# Substitutions in a nanobody against a 2Fe-2S ferredoxin-type protein

The binder covers a surface formed by the N-terminal tail and first two strands of its target, a 2Fe-2S ferredoxin-type domain-containing protein from Pseudomonadota, together with a loop nearer the C-terminus. All structures and binding effects are predictions from computer-generated models, not measurements.

Target sequence: MPPLNIVTFEHNGQTIAVEPGTRLIAAARQAGIFITSDCGGAGECGKCFVTIRDAEAPTPLDLRHVPPDRLVDGARLSCQYIVRRDCSVYIPPGKRRLNRFD

Starting nanobody: QVQLVESGGGLVQAGGSLKVSCAASGRTSSTYLTAWFRQAPGKEREFVSGISSSGFAIYADSVKGRFTISRDNTKNTVSLQMDSLKPEDTAVYYCAAISRSGVNINNYRNVAYWGQGTQVTVSS

Backbone model:
């Protein structure tokens, strides 16, 4: 069984245990955090990006959709970001909902 | 199949320090997350700190900067160094193992295995 990773959400201190390979937006959903997304996770709308501490290198979709100045600060598309190690994530209030139907 | 045994609790004056330790035995695995919870009289168990198998540490806001969690994989031991203790830290401290993905580790209901607890009392 692969080791569990910890994902920490900085805005409220919540932490979720995930298996490696879990998409970050799915980890957030499991913690009750619904990140804004218009494209259902396809990576086409660019609305789901969040800031990840020590983020892995951007994907081609990150490069296409995330503003370059945000990429330098660790912004990545949460729907495309694969959790491979423990991490901390900042999700601004404008990008998160209390329920999945906003 | 997992046994968790806490040690190191006791009585200490406010502003003092204590270290509690959790030894794991049985079918323990590097895949389990280890956490500390505490329970004061009349309250629910509350999350204190957690640590992954790689040593990634998290803390409840109430203990950040005062408590330090660490692990020694050669001894299957997780420790919580508690500095600048306050009377509000008085509680039974429980070691906890979390084995299921997709769960909030802050929620005591998701704990797979509990230790017996060790009492920490902080006097004024």
């Amino acid at each position: 069984m692969p080791p569990l990773n910890i994902v920490t959400f900085e805005h409220n201190g919540q932490t979720i245990a995930v298996e490696p390979g879990t998409r970050l937006i799915a980890a957030a959903r499991q913690a009750g955090i619904f990140i804004t997304s218009d494209c259902g996770g396809a990576g086409e709308c660019g609305k789901c990006f969040v800031t990840i501490r020590d983020a892995e290198a951007p994907t081609p979709l990150d490069l296409r959709h995330v503003p370059p100045d945000r990429l330098v600060d660790g912004a990545r598309l949460s729907c495309q970001y694969i959790v491979r190690r423990d991490c901390s994530v900042y999700i601004p209030p404008g990008k998160r909902r209390l329920n999945r139907f906003d | 199949q997992v046994q968790l045994v806490e040690s190191g609790g006791g009585l200490v004056q406010a502003g003092g320090s204590l270290k509690v330790s959790c030894a794991a035995s049985g079918r323990t695995s590097s895949t389990y997350l280890t956490a500390w919870f505490r329970q004061a009289p009349g309250k629910e168990r509350e999350f204190v700190s957690g640590i992954s198998s790689s040593g990634f540490a998290i803390y409840a806001d109430s203990v950040k900067g005062r408590f330090t969690i660490s692990r020694d994989n050669t001894k299957n031991t997780v420790s919580l160094q508690m500095d600048s203790l306050k009377p509000e830290d008085t509680a039974v401290y429980y070691c906890a193992a979390i084995s299921r993905s997709g769960v909030n580790i802050n929620n005591y209901r998701n704990v797979a295995y509990w230790g017996q607890g060790t009492q920490v009392t902080v006097s004024s």

Numbering is sequential along each chain, with no antibody scheme applied. In the starting model, the binder's CDR1 lies over target Met1 to Leu4, Ile6 and Ala17. CDR2 also covers target Ile6 and hydrogen-bonds to Asp86, while CDR3 runs along target Thr15 to Glu19, pairing backbone to backbone. Every substitution is in the binder, and each variant is built on and compared with the running best.

## Gly102→Asp

Grafting Gly102→Asp onto the starting design is predicted to loosen its grip sharply. Gly102, in CDR3, forms a backbone hydrogen bond with target Ala17, whereas the variant has no reliable docking geometry. A charged side chain may fit poorly where the backbones approach so closely.

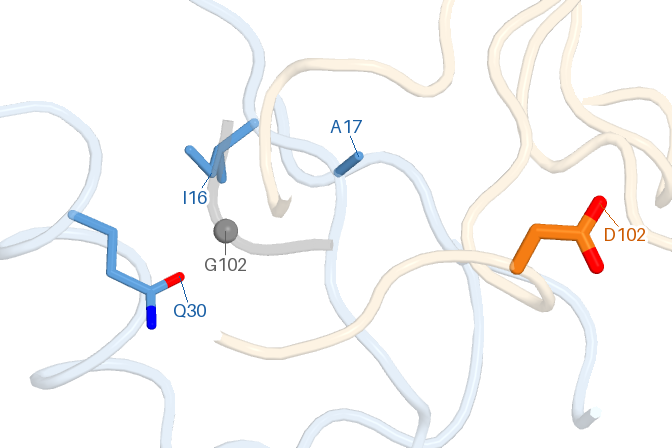
Gly102→Asp overlaid on the earlier design's pose near target Ile16, Ala17 and Gln30, with the old side chain gray, the new one orange and target residues blue. Each close-up shows one of several predicted models, with close polar atoms joined by dashes; only those that persist from model to model count as bonds in the text.

## Ser101→Ile

The Ser101→Ile variant shows much poorer predicted binding. Ser101, in CDR3, rests against target Val18 and Glu19, but with isoleucine the model cannot place the binder with confidence. A bulky, branched side chain probably crowds this end of the paired strands.

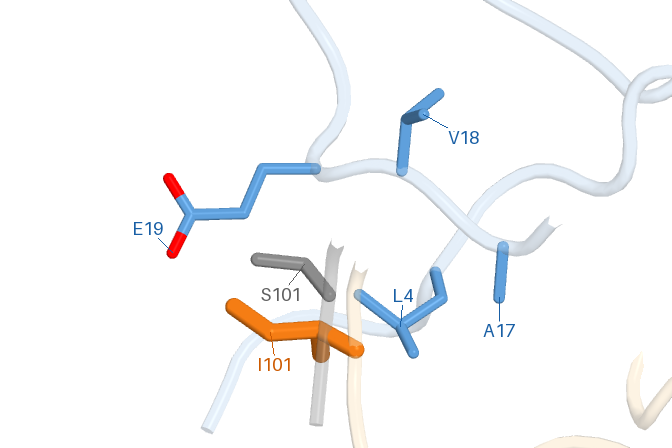
Ser101→Ile near target Leu4, Ala17, Val18 and Glu19.

## Ser52→Gly/Ile98→Leu

Ser52→Gly/Ile98→Leu is a large regression in computed binding. Ser52, in CDR2, contacts target Ile6 and hydrogen-bonds to Asp86, while Ile98, in CDR3, only grazes target Leu4. The variant's placement is uncertain. Loss of the serine hydroxyl is a plausible cause, although the two substitutions cannot be separated.

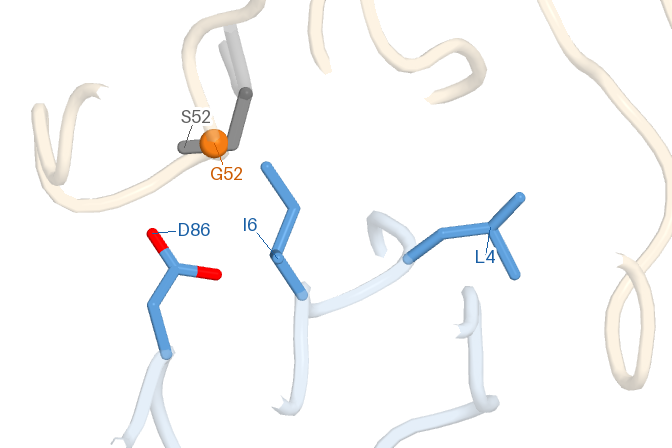
Ser52→Gly near target Leu4, Ile6 and Asp86.

## Ser101→Thr/Ala112→Asp

Introducing Ser101→Thr/Ala112→Asp is expected to lower binding. No dependable binding mode emerges to replace serine's fit against target Val18 and Glu19. Threonine keeps the hydroxyl but, like isoleucine, branches next to the backbone, which may be the shared problem. Ala112, in CDR3, has no lasting target contact, yet a charge there could also contribute.

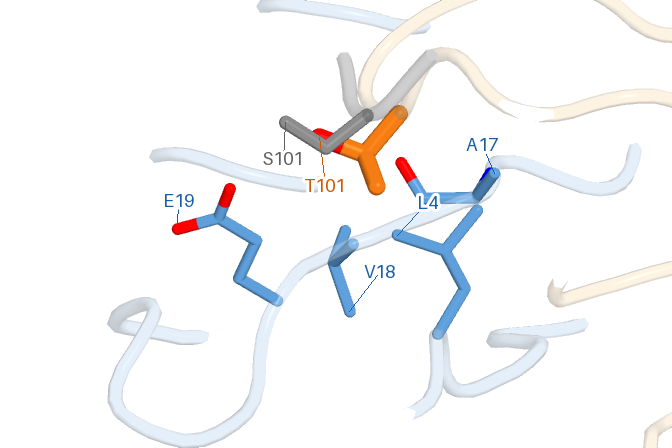
Ser101→Thr overlaid on the earlier design's pose near target Leu4, Ala17, Val18 and Glu19.

## Leu33→Ile

Grafting Leu33→Ile onto the starting design improves its predicted grip. Both side chains at this CDR1 position sit on the hydrophobic patch of target Leu4, Ile6 and Ala17, and binder Ile105 now also reaches target Ile16. With the same partners at position 33, the gain may reflect a subtle change in seating. This variant becomes the running best.

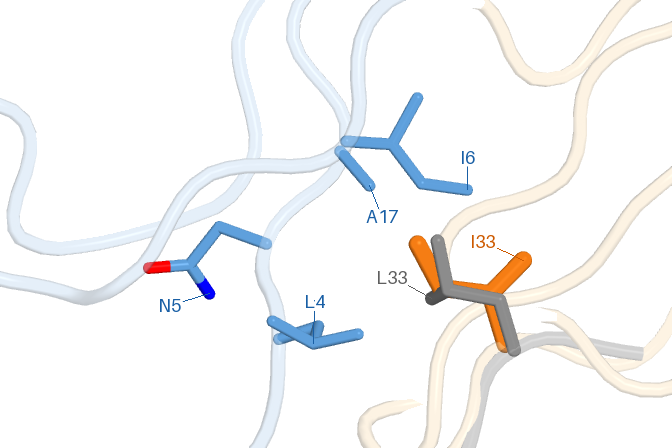
Leu33→Ile near target Leu4, Asn5, Ile6 and Ala17.

## Ile58→Val

The Ile58→Val variant shows better modelled binding and is carried forward. The shorter CDR2 side chain keeps target Thr15 and trades Ile6 for Thr8, whose methyl group offers a small nonpolar surface. Binder Ile105 loses target Ile6 and Ile16, and binder Asn106 loses its hydrogen bond to the Thr15 side chain. These contacts do not explain the gain.

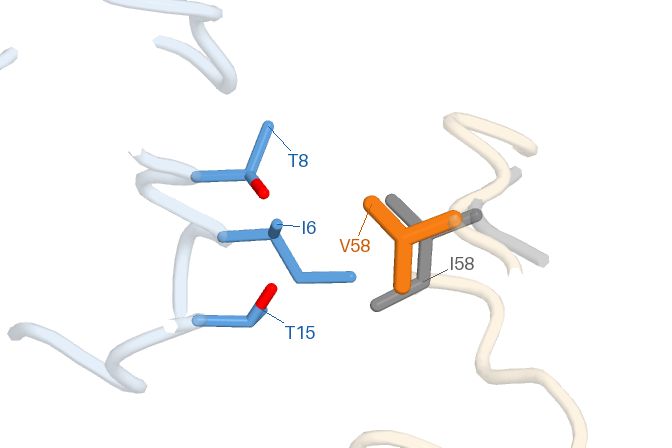
Ile58→Val near target Ile6, Thr8 and Thr15.

## Asn104→Tyr/Ile105→Val

Asn104→Tyr/Ile105→Val, in CDR3, is a predicted regression from the running best. Asn104 touches target Ile16, whereas tyrosine also covers Gln14 and Ala31 and hydrogen-bonds to the Ala31 backbone. Val105 keeps isoleucine's contacts with target Thr15 and Ala17 and adds Ile16, and binder Val58 reaches target Ile6. However, binder Asn106 loses its hydrogen bond to the target Thr15 backbone. Disturbed strand pairing may outweigh the added packing, though neither substitution is isolated.

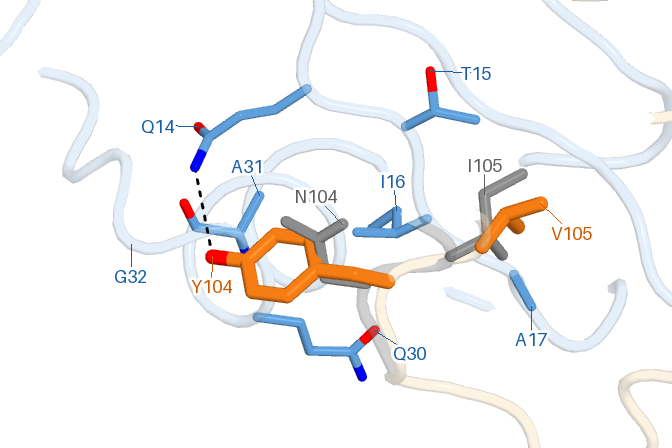
Asn104→Tyr/Ile105→Val near target Gln14 to Ala17 and Gln30 to Gly32.

## Ile33→Ser

Introducing Ile33→Ser is expected to lower binding greatly. Isoleucine covers target Leu4, Ile6 and Ala17, while the serine variant finds no convincing position on the target. A small polar side chain probably leaves this hydrophobic patch underfilled.

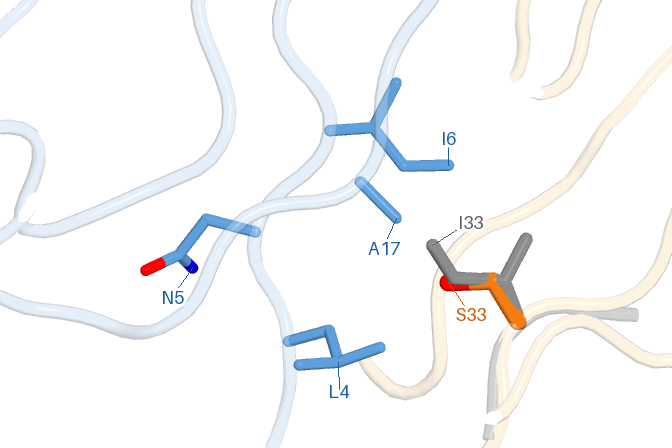
Ile33→Ser near target Leu4, Asn5, Ile6 and Ala17.

## Asn104→Leu/Tyr108→Pro

Grafting Asn104→Leu/Tyr108→Pro onto the running best tightens its computed grip, and both substitutions are kept. Leucine extends the contact from target Ile16 to Gln14 and Ala31, a largely nonpolar site, and binder Asn106 keeps its bond to the Thr15 backbone. Neither tyrosine nor proline at 108 engages the target consistently, but proline could stiffen CDR3. Either substitution, or both, may account for the gain.

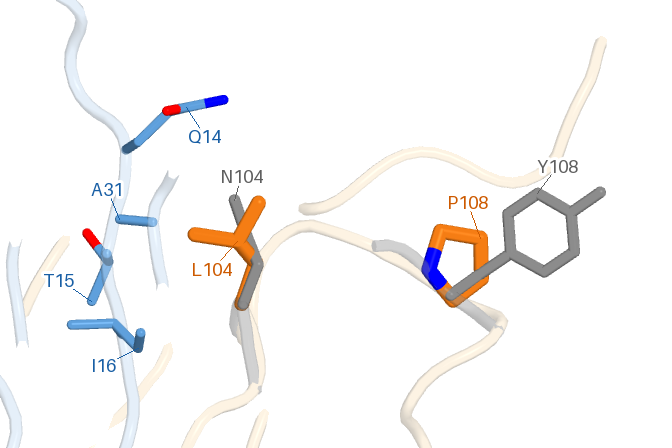
Asn104→Leu/Tyr108→Pro, with target Gln14, Thr15, Ile16 and Ala31.

## Leu104→Pro/Arg109→Asp

The Leu104→Pro/Arg109→Asp variant shows poorer predicted binding. Proline gives up leucine's packing against target Gln14, Ile16 and Ala31 and merely brushes Gln14 to Ile16. Binder Ile105 gains target Ile6, but Asn106 loses its bond to the Thr15 backbone. Position 109, in CDR3, makes no regular contact in either form, so proline is the likelier cause, although the charge reversal may matter.

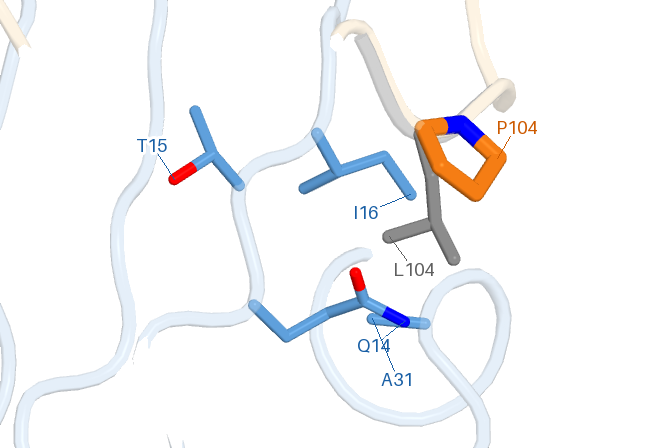
Leu104→Pro near target Gln14, Thr15, Ile16 and Ala31.

## Ile33→Leu

Ile33→Leu is essentially no change in computed binding, and isoleucine stays. Leucine covers the same target Leu4, Ile6 and Ala17. Binder Asn106 gains target Gln14, while Thr31 loses its backbone bond to target Leu4 and Ile105 loses Ala17. Isoleucine's earlier advantage does not recur, so it may depend on the rest of the binder.

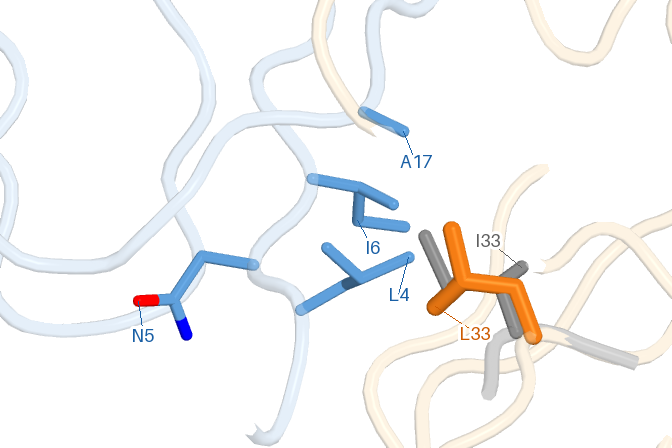
Ile33→Leu near target Leu4, Asn5, Ile6 and Ala17.

## Thr34→Met

Introducing Thr34→Met is expected to leave binding about the same. Neither side chain at this CDR1 position has a sustained target contact, which probably explains the tolerance. The substitution is not kept.

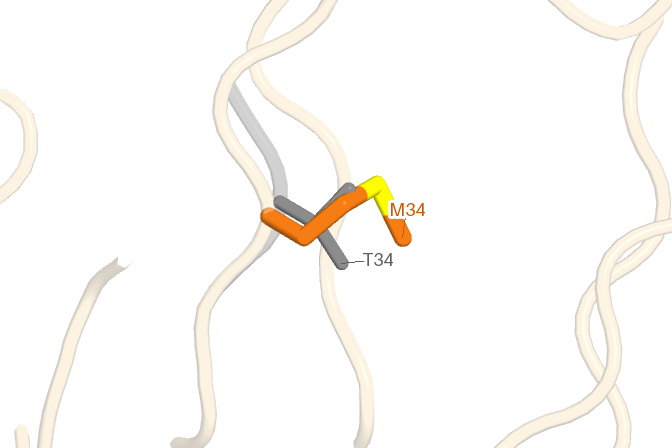
Thr34→Met, with no target residue close enough to be drawn.

## Gly102→Trp/Leu104→Phe

Grafting Gly102→Trp/Leu104→Phe onto the running best severely loosens its predicted grip. Tryptophan keeps the backbone bond to target Ala17 and adds contacts with Thr22, Ala26 and Gln30. Phenylalanine retains target Gln14 and Ala31 but loses Ile16. Binder Ile105 gains target Ile6, and Asn106 again loses the Thr15 backbone. The rings may push CDR3 out of its preferred position, but their separate effects are unknown.

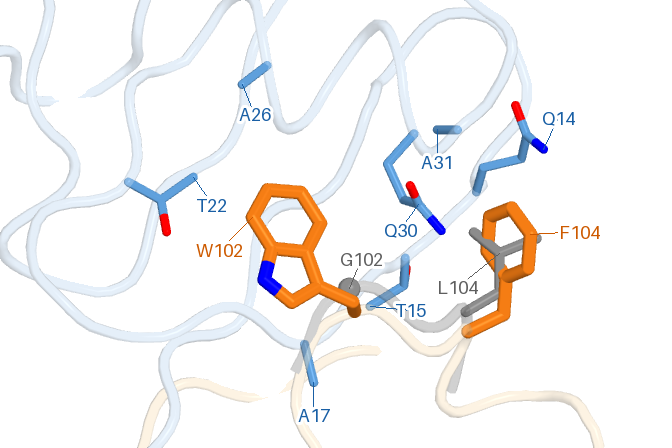
Gly102→Trp/Leu104→Phe near target Gln14, Thr15, Ala17, Thr22, Ala26, Gln30 and Ala31.

## Ser54→His

The Ser54→His variant shows essentially unchanged modelled binding, and serine stays. Both residues at this CDR2 position hydrogen-bond to target Asp86, suggesting that the site has room for a larger donor.

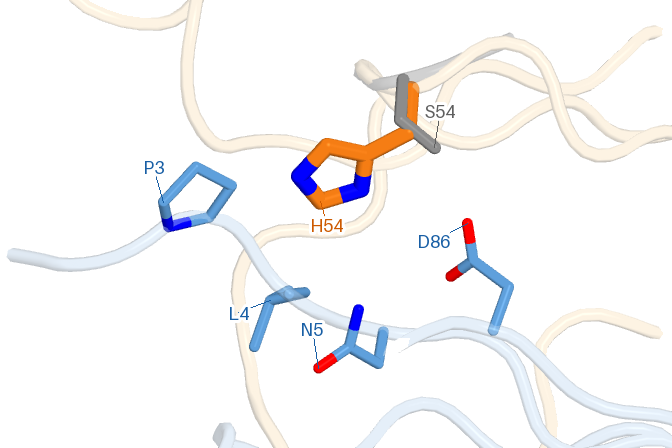
Ser54→His near target Pro3, Leu4, Asn5 and Asp86.

## Leu104→Pro/Arg109→Asn

Leu104→Pro/Arg109→Asn is a regression in predicted binding. Proline again only skims target Gln14 to Ile16, and position 109 stays out of steady contact. Binder Asn106 exchanges its bond to the target Thr15 backbone for one to Gln14. The same result with a neutral residue at 109 points toward proline, although both variants also remove the arginine.

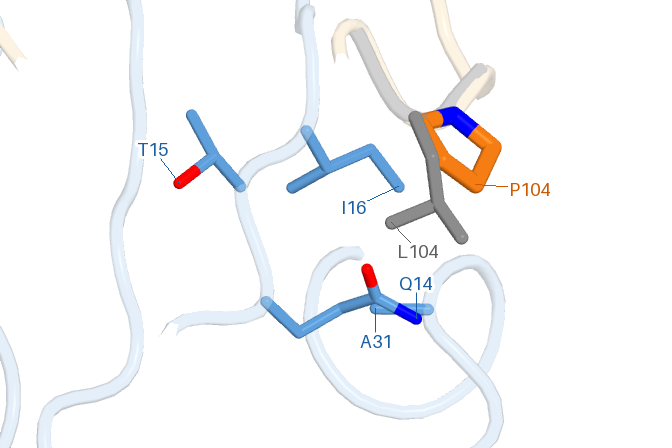
Leu104→Pro near target Gln14, Thr15, Ile16 and Ala31.

## Ser52→Ile

Introducing Ser52→Ile is expected to lower binding substantially. Serine fits against target Ile6 and bonds to Asp86, whereas the isoleucine variant cannot be docked with any certainty. Isoleucine adds bulk and, like glycine, lacks a hydroxyl, consistent with a need for a small hydrogen-bond donor.

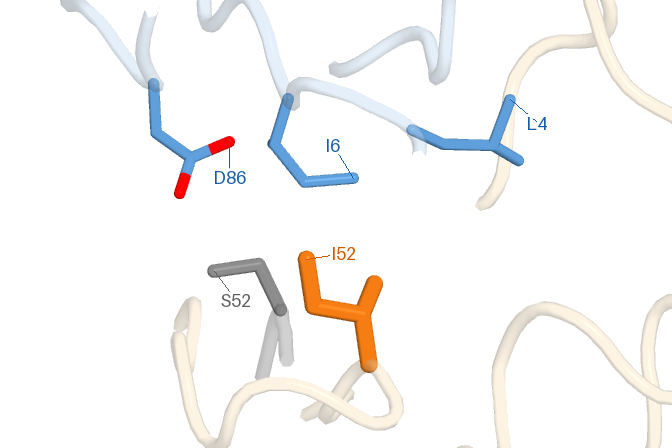
Ser52→Ile near target Leu4, Ile6 and Asp86.

## Leu104→Tyr

Grafting Leu104→Tyr onto the running best weakens its computed grip. Tyrosine keeps target Gln14, Ile16 and Ala31 and adds hydrogen bonds to Gln14 and the Ala31 backbone, while binder Ile105 gains target Ile6 and Ile16. Yet Asn106 once more loses its bond to the target Thr15 backbone. This single substitution shows that leucine is preferred over tyrosine, possibly because the ring displaces the neighboring strand.

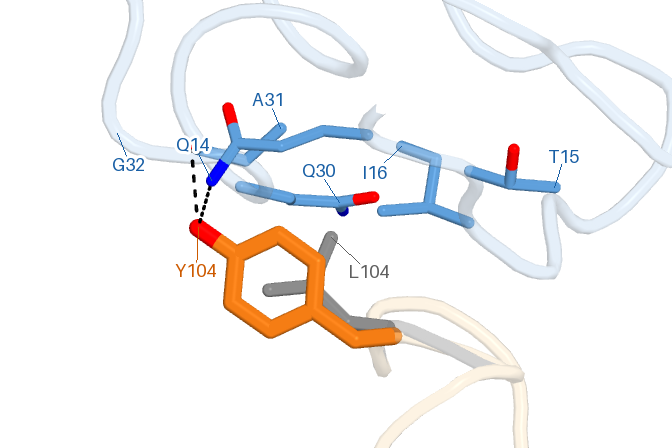
Leu104→Tyr near target Gln14 to Ile16 and Gln30 to Gly32.

## The final design

The best design overall carries Leu33→Ile/Ile58→Val/Asn104→Leu/Tyr108→Pro. It is predicted to bind far better than the starting nanobody, and its interface is modelled with confidence.

Final nanobody: QVQLVESGGGLVQAGGSLKVSCAASGRTSSTYITAWFRQAPGKEREFVSGISSSGFAVYADSVKGRFTISRDNTKNTVSLQMDSLKPEDTAVYYCAAISRSGVLINNPRNVAYWGQGTQVTVSS

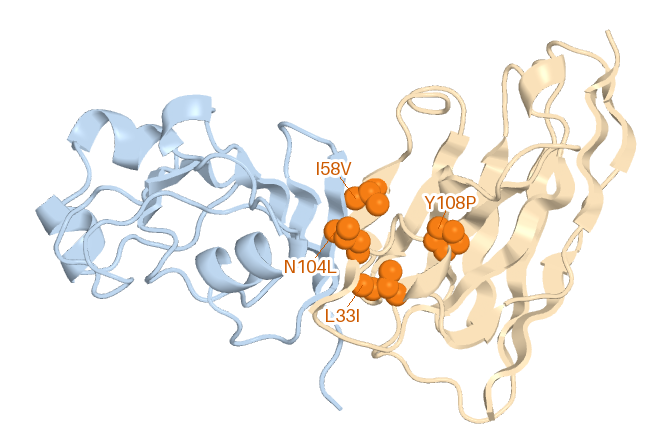
The whole final complex, with the target pale blue, the binder pale orange and the side chains that differ from the start as orange spheres.

## What this target wants from a binder

The predictions favor a CDR3 that pairs closely with the target strand, through backbone bonds from binder Gly102 and Val103 to Ala17 and from Ile105 to Thr15. Binder positions 101 and 102 do best as serine and glycine, since every variant with something larger there fares worse. Position 104 favors leucine against target Gln14, Ile16 and Ala31, in a design that also carries Pro108. Variants with proline or an aromatic ring at 104 all decline, and all lose the bond from binder Asn106 to the target Thr15 backbone.

The hydrophobic patch of target Leu4, Ile6 and Ala17 calls for isoleucine or leucine at binder position 33, not serine. Binder Thr31 and Phe56, never varied, cover the target's tail and the Ile6, Asp86 and Cys87 surface, respectively. Valine is favored over isoleucine at 58. Target Asp86 is best met by hydrogen-bond donors, with serine at 52 and serine or histidine at 54. Bulk added along CDR3 simply to gain contacts is best avoided, because several variants that touch more of the target are predicted to bind less well.